Tuning a nanobody against a Dietzia timorensis DUF2267 protein

The target, a DUF2267 domain-containing protein: MALTDTQRGDGVDDFLTQVREKASQLSSNTEAETVTNVVLEVLADAVSVEQMAELLKSVPDLLTPSGKSVAGNPDQIDVQHFLKRVQDESEFTDEGLAEPHARAVLSTVAEWVPGDQLDDTLAQLPKSLRDLFTVNP

The starting nanobody: EVQLQESGGGLVQAGGSLRLSCAASGSISSIRYMGWYRQAPGKQREVVAVITRRGLGFYVDSVKGRFTISRDNAKNTVYLQMNSLKPEDTAVYYCNVLPYRPDGEEEWGKGTLVTVSS

Here is the predicted structure of the unmutated complex.
């Protein structure tokens, strides 16, 4: 039985546990938190600030700045660009793990965010990125 | 109840700088995100910048590189440093707190006017 999305102290450990259930290479909640922060920072460049602010209302208060300046590029982000940034910016995301890690984080976000807010976010993304918000078939 | 008080607005020449402050008081235990929005005459209110509790800032494209959001959690105060101001930045600027969604309602300040003359 999957964890219920209504189980919420401050929610941080529950969220990160769900990420790790989907990305077994992450051996601790510290590693999962690091990967989560990278994936969400890359997502923030792909959506409007308004949509990112709405998403952040639904996820736990676990987000920590990487300490790196996020370089906002004006280019639209396709899935290859997204995954390359995740690989390049995440200490725990070796080659070949960018998609599993991005999918683990984004599908967990999808379980925590109300459906109408998720739909609004997906509408801003190319179809190839929307697929990352589901558990991989 | 959270109360928000903005300050620091005013009239400035294009190319100048202003620093906005917003102090939160009252029942503030649930504030996760703080932010600045603005509304120009005849337009809808838009987000300018938001900042997480841990200091990660997000900016609308039109202000990136010119504006810096910051917060002092000990004082429950959010700041917006606005550099290289343009006439297009003329608006009423509102402070907003974005609570964790199950916990309640957004709170808004009364606004502070920024006028940038050419």
């Amino acid at each position: 039985m999957a964890l219920t999305d209504t189980q919420r102290g401050d929610g941080v450990d529950d969220f990160l546990t769900q990420v790790r259930e989907k990305a077994s290479q992450l051996s601790s909640n510290t590693e999962a938190e690091t990967v989560t922060n990278v994936v969400l920072e890359v997502l923030a460049d792909a959506v409007s600030v308004e949509q990112m602010a709405e998403l952040l209302k639904s996820v736990p208060d676990l987000l920590t700045p990487s300490g790196k300046s996020v370089a906002g590029n004006p280019d639209q982000i396709d899935v290859q660009h997204f995954l390359k940034r995740v690989q390049d910016e995440s200490e725990f995301t070796d080659e070949g793990l960018a998609e599993p890690h991005a999918r683990a984080v984004l599908s967990t976000v999808a379980e925590w965010v109300p459906g109408d807010q998720l739909d609004d976010t997906l509408a801003q993304l190319p179809k190839s990125l929307r697929d990352l918000f589901t558990v991989n078939p | 109840e959270v109360q928000l008080q903005e300050s620091g607005g005013g009239l400035v020449q294009a190319g100048g700088s202003l620093r906005l402050s917003c102090a939160a008081s009252g029942s503030i235990s649930s504030i996760r995100y703080m932010g600045w929005y603005r509304q120009a005459p005849g337009k809808q209110r838009e987000v300018v910048a938001v900042i997480t509790r841990r200091g990660l800032g997000f900016y609308v494209d039109s202000v990136k590189g010119r504006f810096t959001i910051s917060r002092d959690n000990a004082k429950n105060t959010v700041y917006l440093q606005m550099n290289s101001l343009k006439p297009e930045d003329t608006a009423v600027y509102y402070c907003n707190v974005l609570p964790y969604r199950p916990d309640g309602e957004e709170e808004w300040g009364k606004g502070t006017l920024v006028t940038v003359s050419s």

The site is a helical stretch around target V49 to K57 and the loop that follows, through D61 to P65, with E33 nearby. The binder meets it with all three CDRs and part of its framework. Numbering is sequential along each chain. The structures and every effect on binding come from computation, and nothing has been measured. Each candidate is compared with the template, the best design so far.

The first candidate is Y33E/F58Y. Binder Y33, in CDR1, rests against target L56, and F58, in CDR2, against target A44, M52 and L56. It is predicted to bind more weakly and has no reliable pose. Both mutations bring polar groups to a greasy patch, which probably suits them poorly.

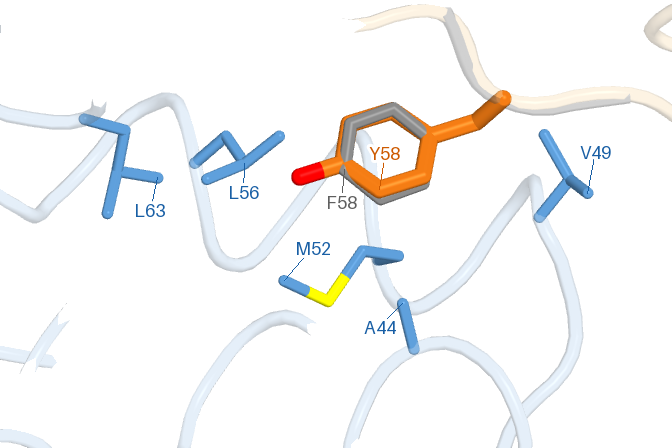
F58Y near target A44, M52 and L56, with old side chains gray, new ones orange and target residues blue. In every panel, a dashed line is a polar contact in that particular model; only those that persist from model to model count as bonds in the text.

Next comes Y59M/P99Y. Binder Y59, in CDR2, grazes target V49, while P99, in CDR3, has no lasting contact. Predicted binding is weaker, and the placement is uncertain. Such sparse contacts do not explain the loss, though proline may help shape CDR3.

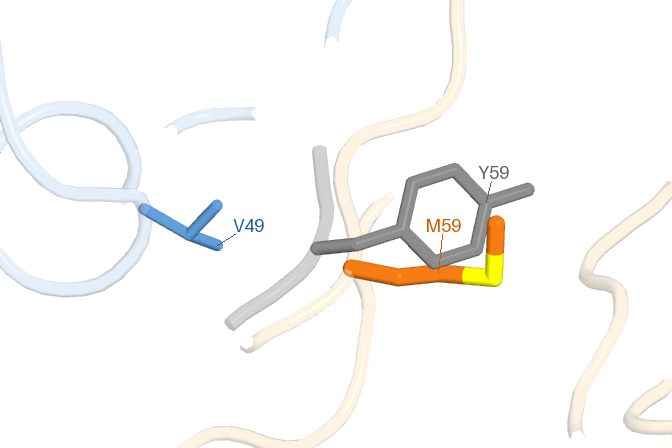
Y59M beside target V49.

L98T/Y100F alters CDR3, where L98 lies against target K57 and Y100 brushes target R8 and P60. This candidate is expected to bind more weakly, with no trustworthy pose. Threonine may cover the lysine's hydrocarbon stem less well than leucine.

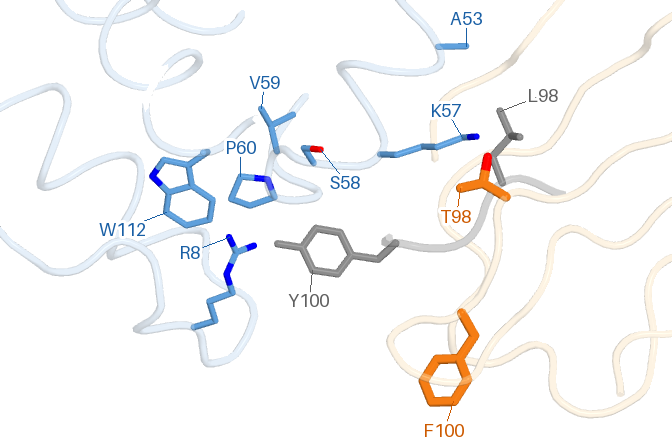
L98T/Y100F with target R8, K57 and P60.

Y33E/E106Y changes the binder tyrosine touching target L56 and the CDR3 glutamate that forms a salt bridge with target K57. Binding is predicted to weaken, and no pose is convincing. Tyrosine cannot replace that charge pairing, although Y33E could also be responsible.

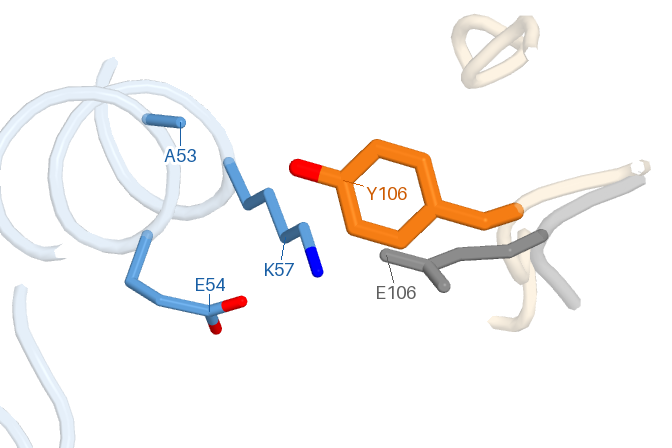
E106Y near target A53, E54 and K57.

In R32K/L56D, the CDR1 arginine being replaced hydrogen-bonds to the backbone of target L56 and V59 and touches D61, while binder L56, in CDR2, meets target P65. Weaker binding is predicted, without a dependable pose. Aspartate is plausibly a poor partner for the nonpolar proline ring.

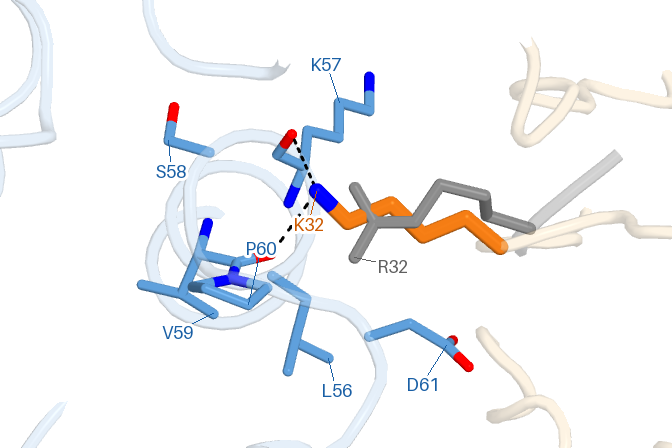
R32K beside the target segment from L56 to D61.

R53T/G57A falls in CDR2, where R53 makes a salt bridge with target D61 and G57 has no persistent contact. The candidate is predicted to bind more tightly and becomes the template. The pose shifts, and T53 hydrogen-bonds to D61 while A57 stays out of contact. Binder R54 gains contact with target L62, including a backbone hydrogen bond, and framework Y37 now hydrogen-bonds to target K57. The shorter threonine may let the loop settle better, but the two mutations cannot be separated.

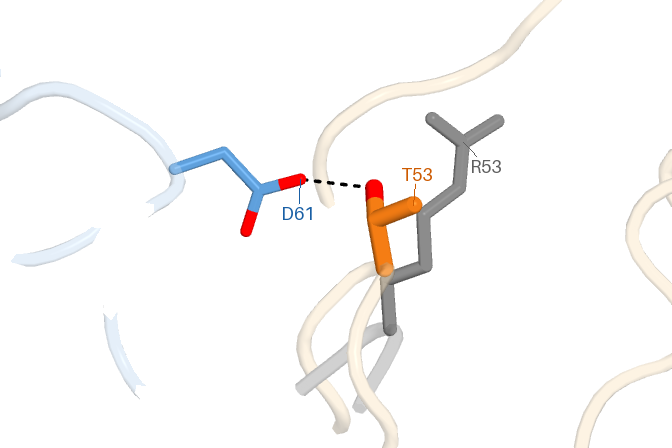
R53T beside target D61.

R32K/R101A follows. Binder R32 now hydrogen-bonds to the backbone of target K57 and V59 and touches D61; R101, in CDR3, has no regular partner. The pair is predicted to bind more weakly. K32 still reaches the backbone and A101 touches nothing, but binder Y37 and N96 lose their hydrogen bonds to target K57, and binder T52 leaves target L56. Keeping the charge at position 32 may not be enough to preserve the surrounding fit.

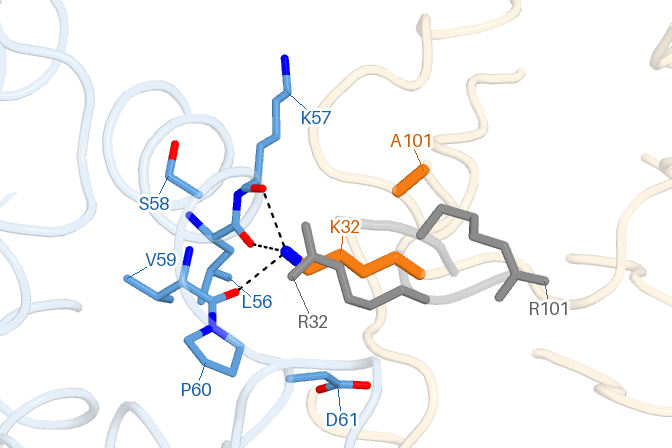
R32K/R101A with target L56, K57, V59 and D61.

With G55K/Y100H, the CDR2 glycine skims target P65, and the CDR3 tyrosine sits against target D10, hydrogen-bonding to the backbone there and at G9. Predicted binding weakens. K55 also only skims P65, H100 loses the tyrosine's contacts, and the Y37 and N96 bonds to target K57 disappear. Histidine may be too short to anchor CDR3 here.

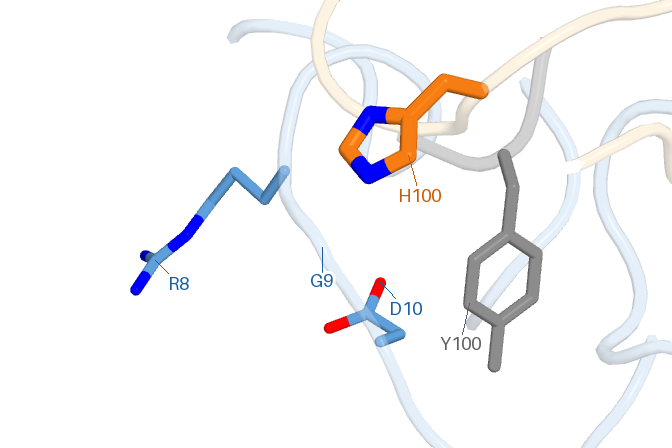
Y100H near target R8, G9 and D10.

Y33W/R54L replaces a binder tyrosine lying against target L56 and K57, and a CDR2 arginine that pairs with target E33 and runs along L62 to T64. It is predicted to bind far more weakly, with no credible pose. Leucine offers neither the charge nor the hydrogen bonds of arginine, and tryptophan may crowd its neighbors.

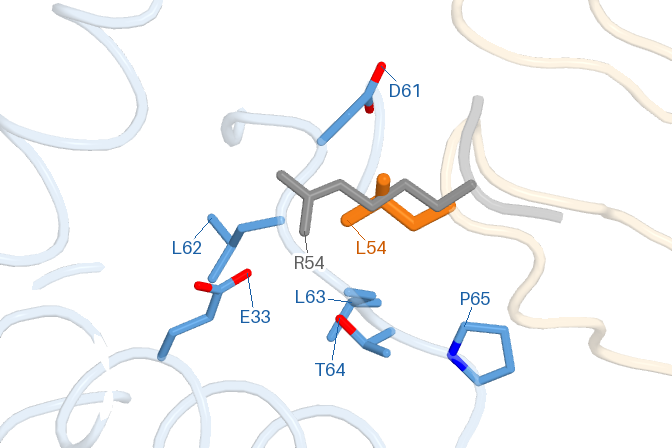
R54L with target E33 and the D61 to P65 loop.

Y33D/L98R changes two binder residues that flank target K57, with Y33 also touching target L56. Much weaker binding is predicted, and the pose is unresolved. Both mutations put charge where nonpolar contact was, and arginine probably repels the lysine.

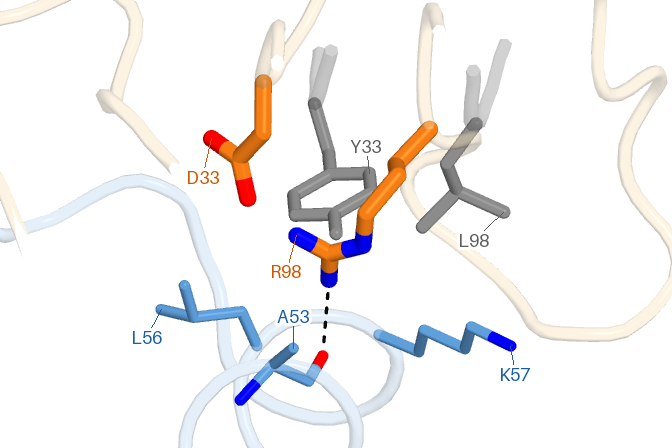
Y33D/L98R around target A53, L56 and K57.

N96E/E106Q moves an acid within CDR3, where N96 hydrogen-bonds to target K57 and E106 forms the salt bridge. The candidate is expected to bind more weakly. Neither new residue holds a target contact, suggesting that the lysine needs a precisely placed partner and that a nearby negative charge is insufficient.

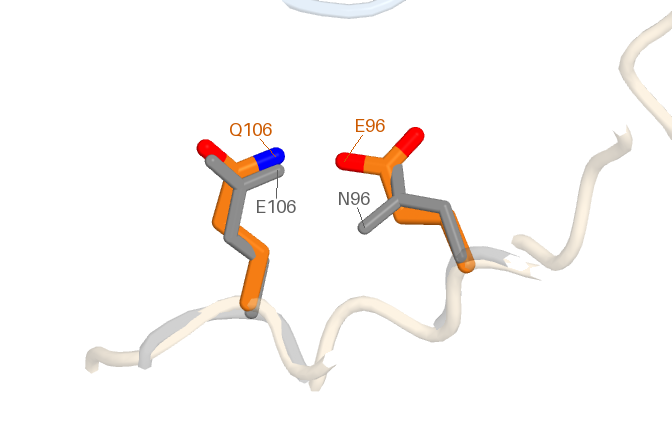
N96E/E106Q, with no target residue close enough to draw.

R32Q/R54T replaces the binder arginines that grip the target backbone at K57 and V59, and at L62, the latter also pairing with target E33. Binding is predicted to be weaker. Q32 and T54 find backbone hydrogen bonds to target L56 and L63 respectively, but the salt bridge goes, as do the Y37 and N96 bonds to K57. Shorter, neutral side chains seem to do only part of arginine's job.

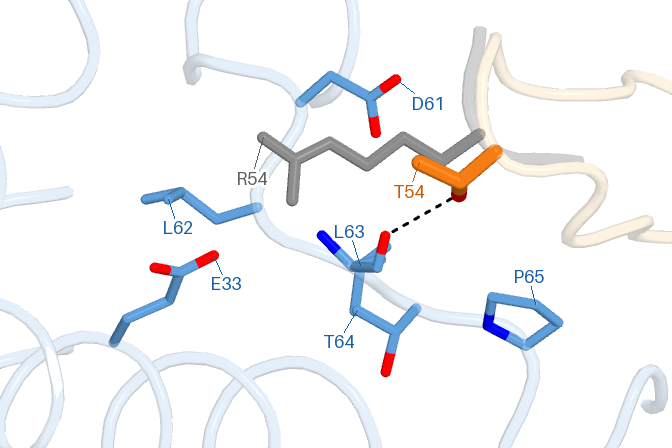
R54T with target E33, L62, L63 and T64.

Y59V/E106I swaps out the binder's light touch on target V49 and its salt bridge to target K57. It is predicted to bind much more weakly and cannot be placed with confidence. Losing the lysine's counter-charge is a likely contributor.

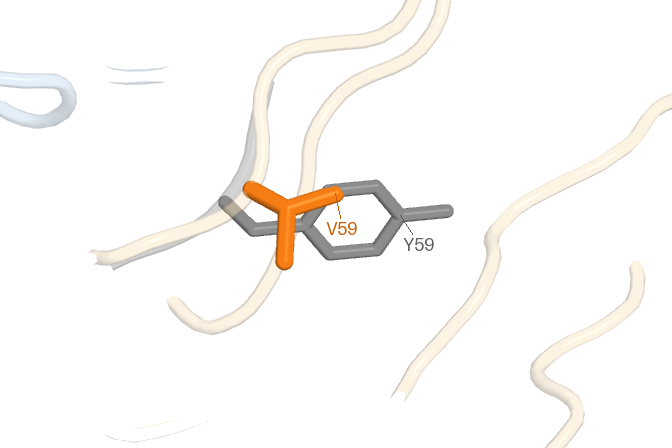
Y59V, with no target residue close enough to draw.

L98W/E106W puts tryptophan at two CDR3 positions that contact target K57. Predicted binding is far weaker, with no reliable pose. Aromatic rings can sit well against lysine, but these probably crowd it while removing its acidic partner.

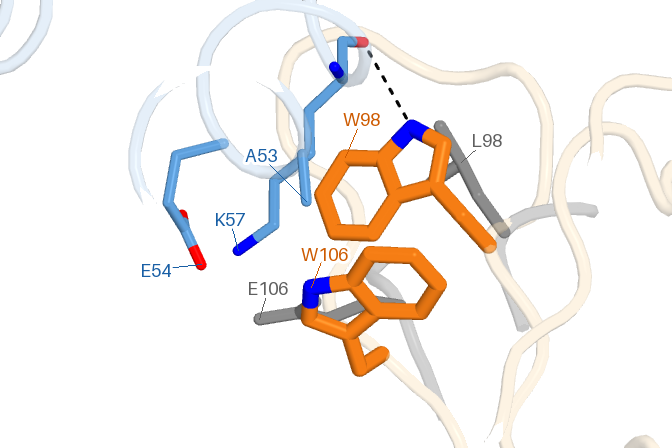
L98W/E106W near target A53, E54 and K57.

G55P/F58L returns to CDR2, where G55 grazes target P65 and F58 covers target A44, M52 and L56. This candidate is predicted to bind more tightly and becomes the template. P55 still only grazes P65, and L58 keeps just M52. Binder R54 gives up target L63 but adds a salt bridge to D61 and a hydrogen bond to T64, while binder T52 leaves target L56. Proline may stiffen the loop, or the smaller leucine may let it reseat; either could position R54 better.

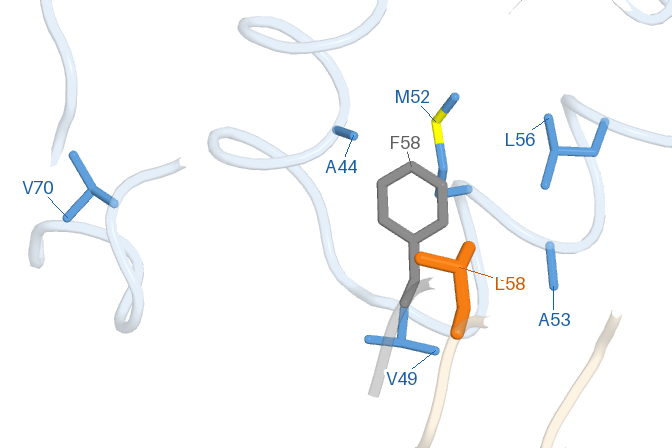
F58L among target A44, M52, A53 and L56.

R54S/Y59R removes the binder arginine now bridging target E33 and D61, along with the tyrosine skimming target V49. It is predicted to bind far more weakly. S54 only brushes the target loop, and binder L56 loses target L63 and P65. New hydrogen bonds, from R59 to target S69 and binder T52 to target D61, apparently cannot compensate.

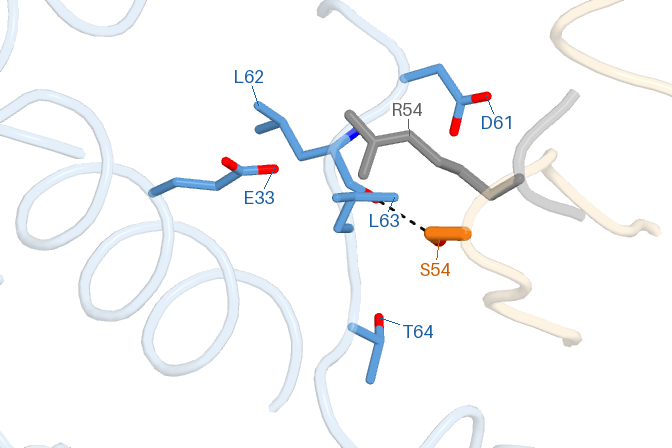
R54S with target E33, D61, L62 and T64.

R54S/R101Q pairs the same change at the bridging arginine with one at a binder position lacking stable contacts. Far weaker binding is predicted. The pose shifts, S54 touches only target L63, Q101 touches nothing, and binder Y33 and L56 lose nonpolar contacts. Since both serine candidates fall sharply, losing R54 is the likeliest cause.

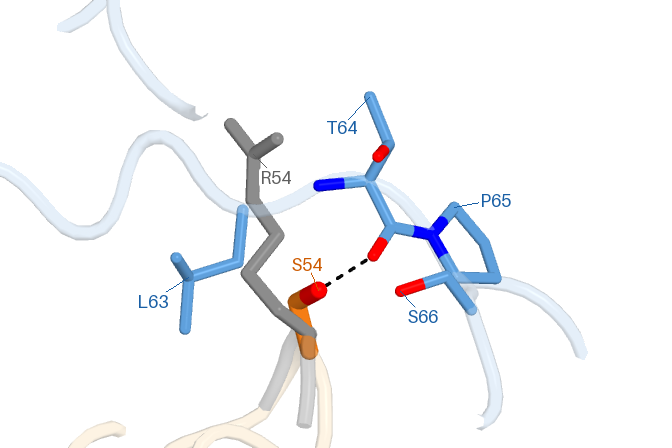
R54S near target L63, T64 and P65.

The best design carries R53T/G55P/G57A/F58L, all in CDR2. It is predicted to bind far more tightly than the starting nanobody, with moderate confidence in the modelled interface.

Its sequence: EVQLQESGGGLVQAGGSLRLSCAASGSISSIRYMGWYRQAPGKQREVVAVITTRPLALYVDSVKGRFTISRDNAKNTVYLQMNSLKPEDTAVYYCNVLPYRPDGEEEWGKGTLVTVSS

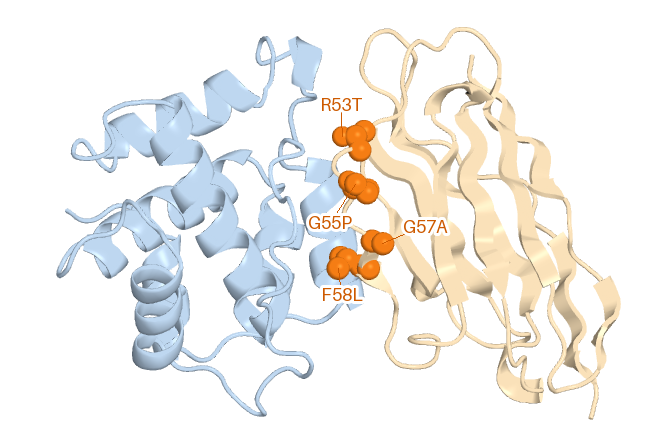
The final complex, with the target pale blue, the binder pale orange and the mutated side chains as orange spheres.

The predictions favor a binder that holds both target K57 and the loop beyond it. Around K57, that means an acid at binder 106, hydrogen bonds from Y37 and N96, and nonpolar cover from Y33 and L98. Along the loop, they favor arginine at 32 for the exposed backbone, threonine at 53 for target D61, and especially arginine at 54 to reach target E33, D61 and T64. Binder leucines at 56 and 58 suit the nonpolar surface of target M52, L56, L63 and P65, with P55 and A57 possibly shaping CDR2.

They disfavor charge at binder 33, 56 or 98, tryptophan beside target K57, and loss of R54 or E106. Because every mutation came with a partner, these preferences remain inferences, best supported where different pairings agree.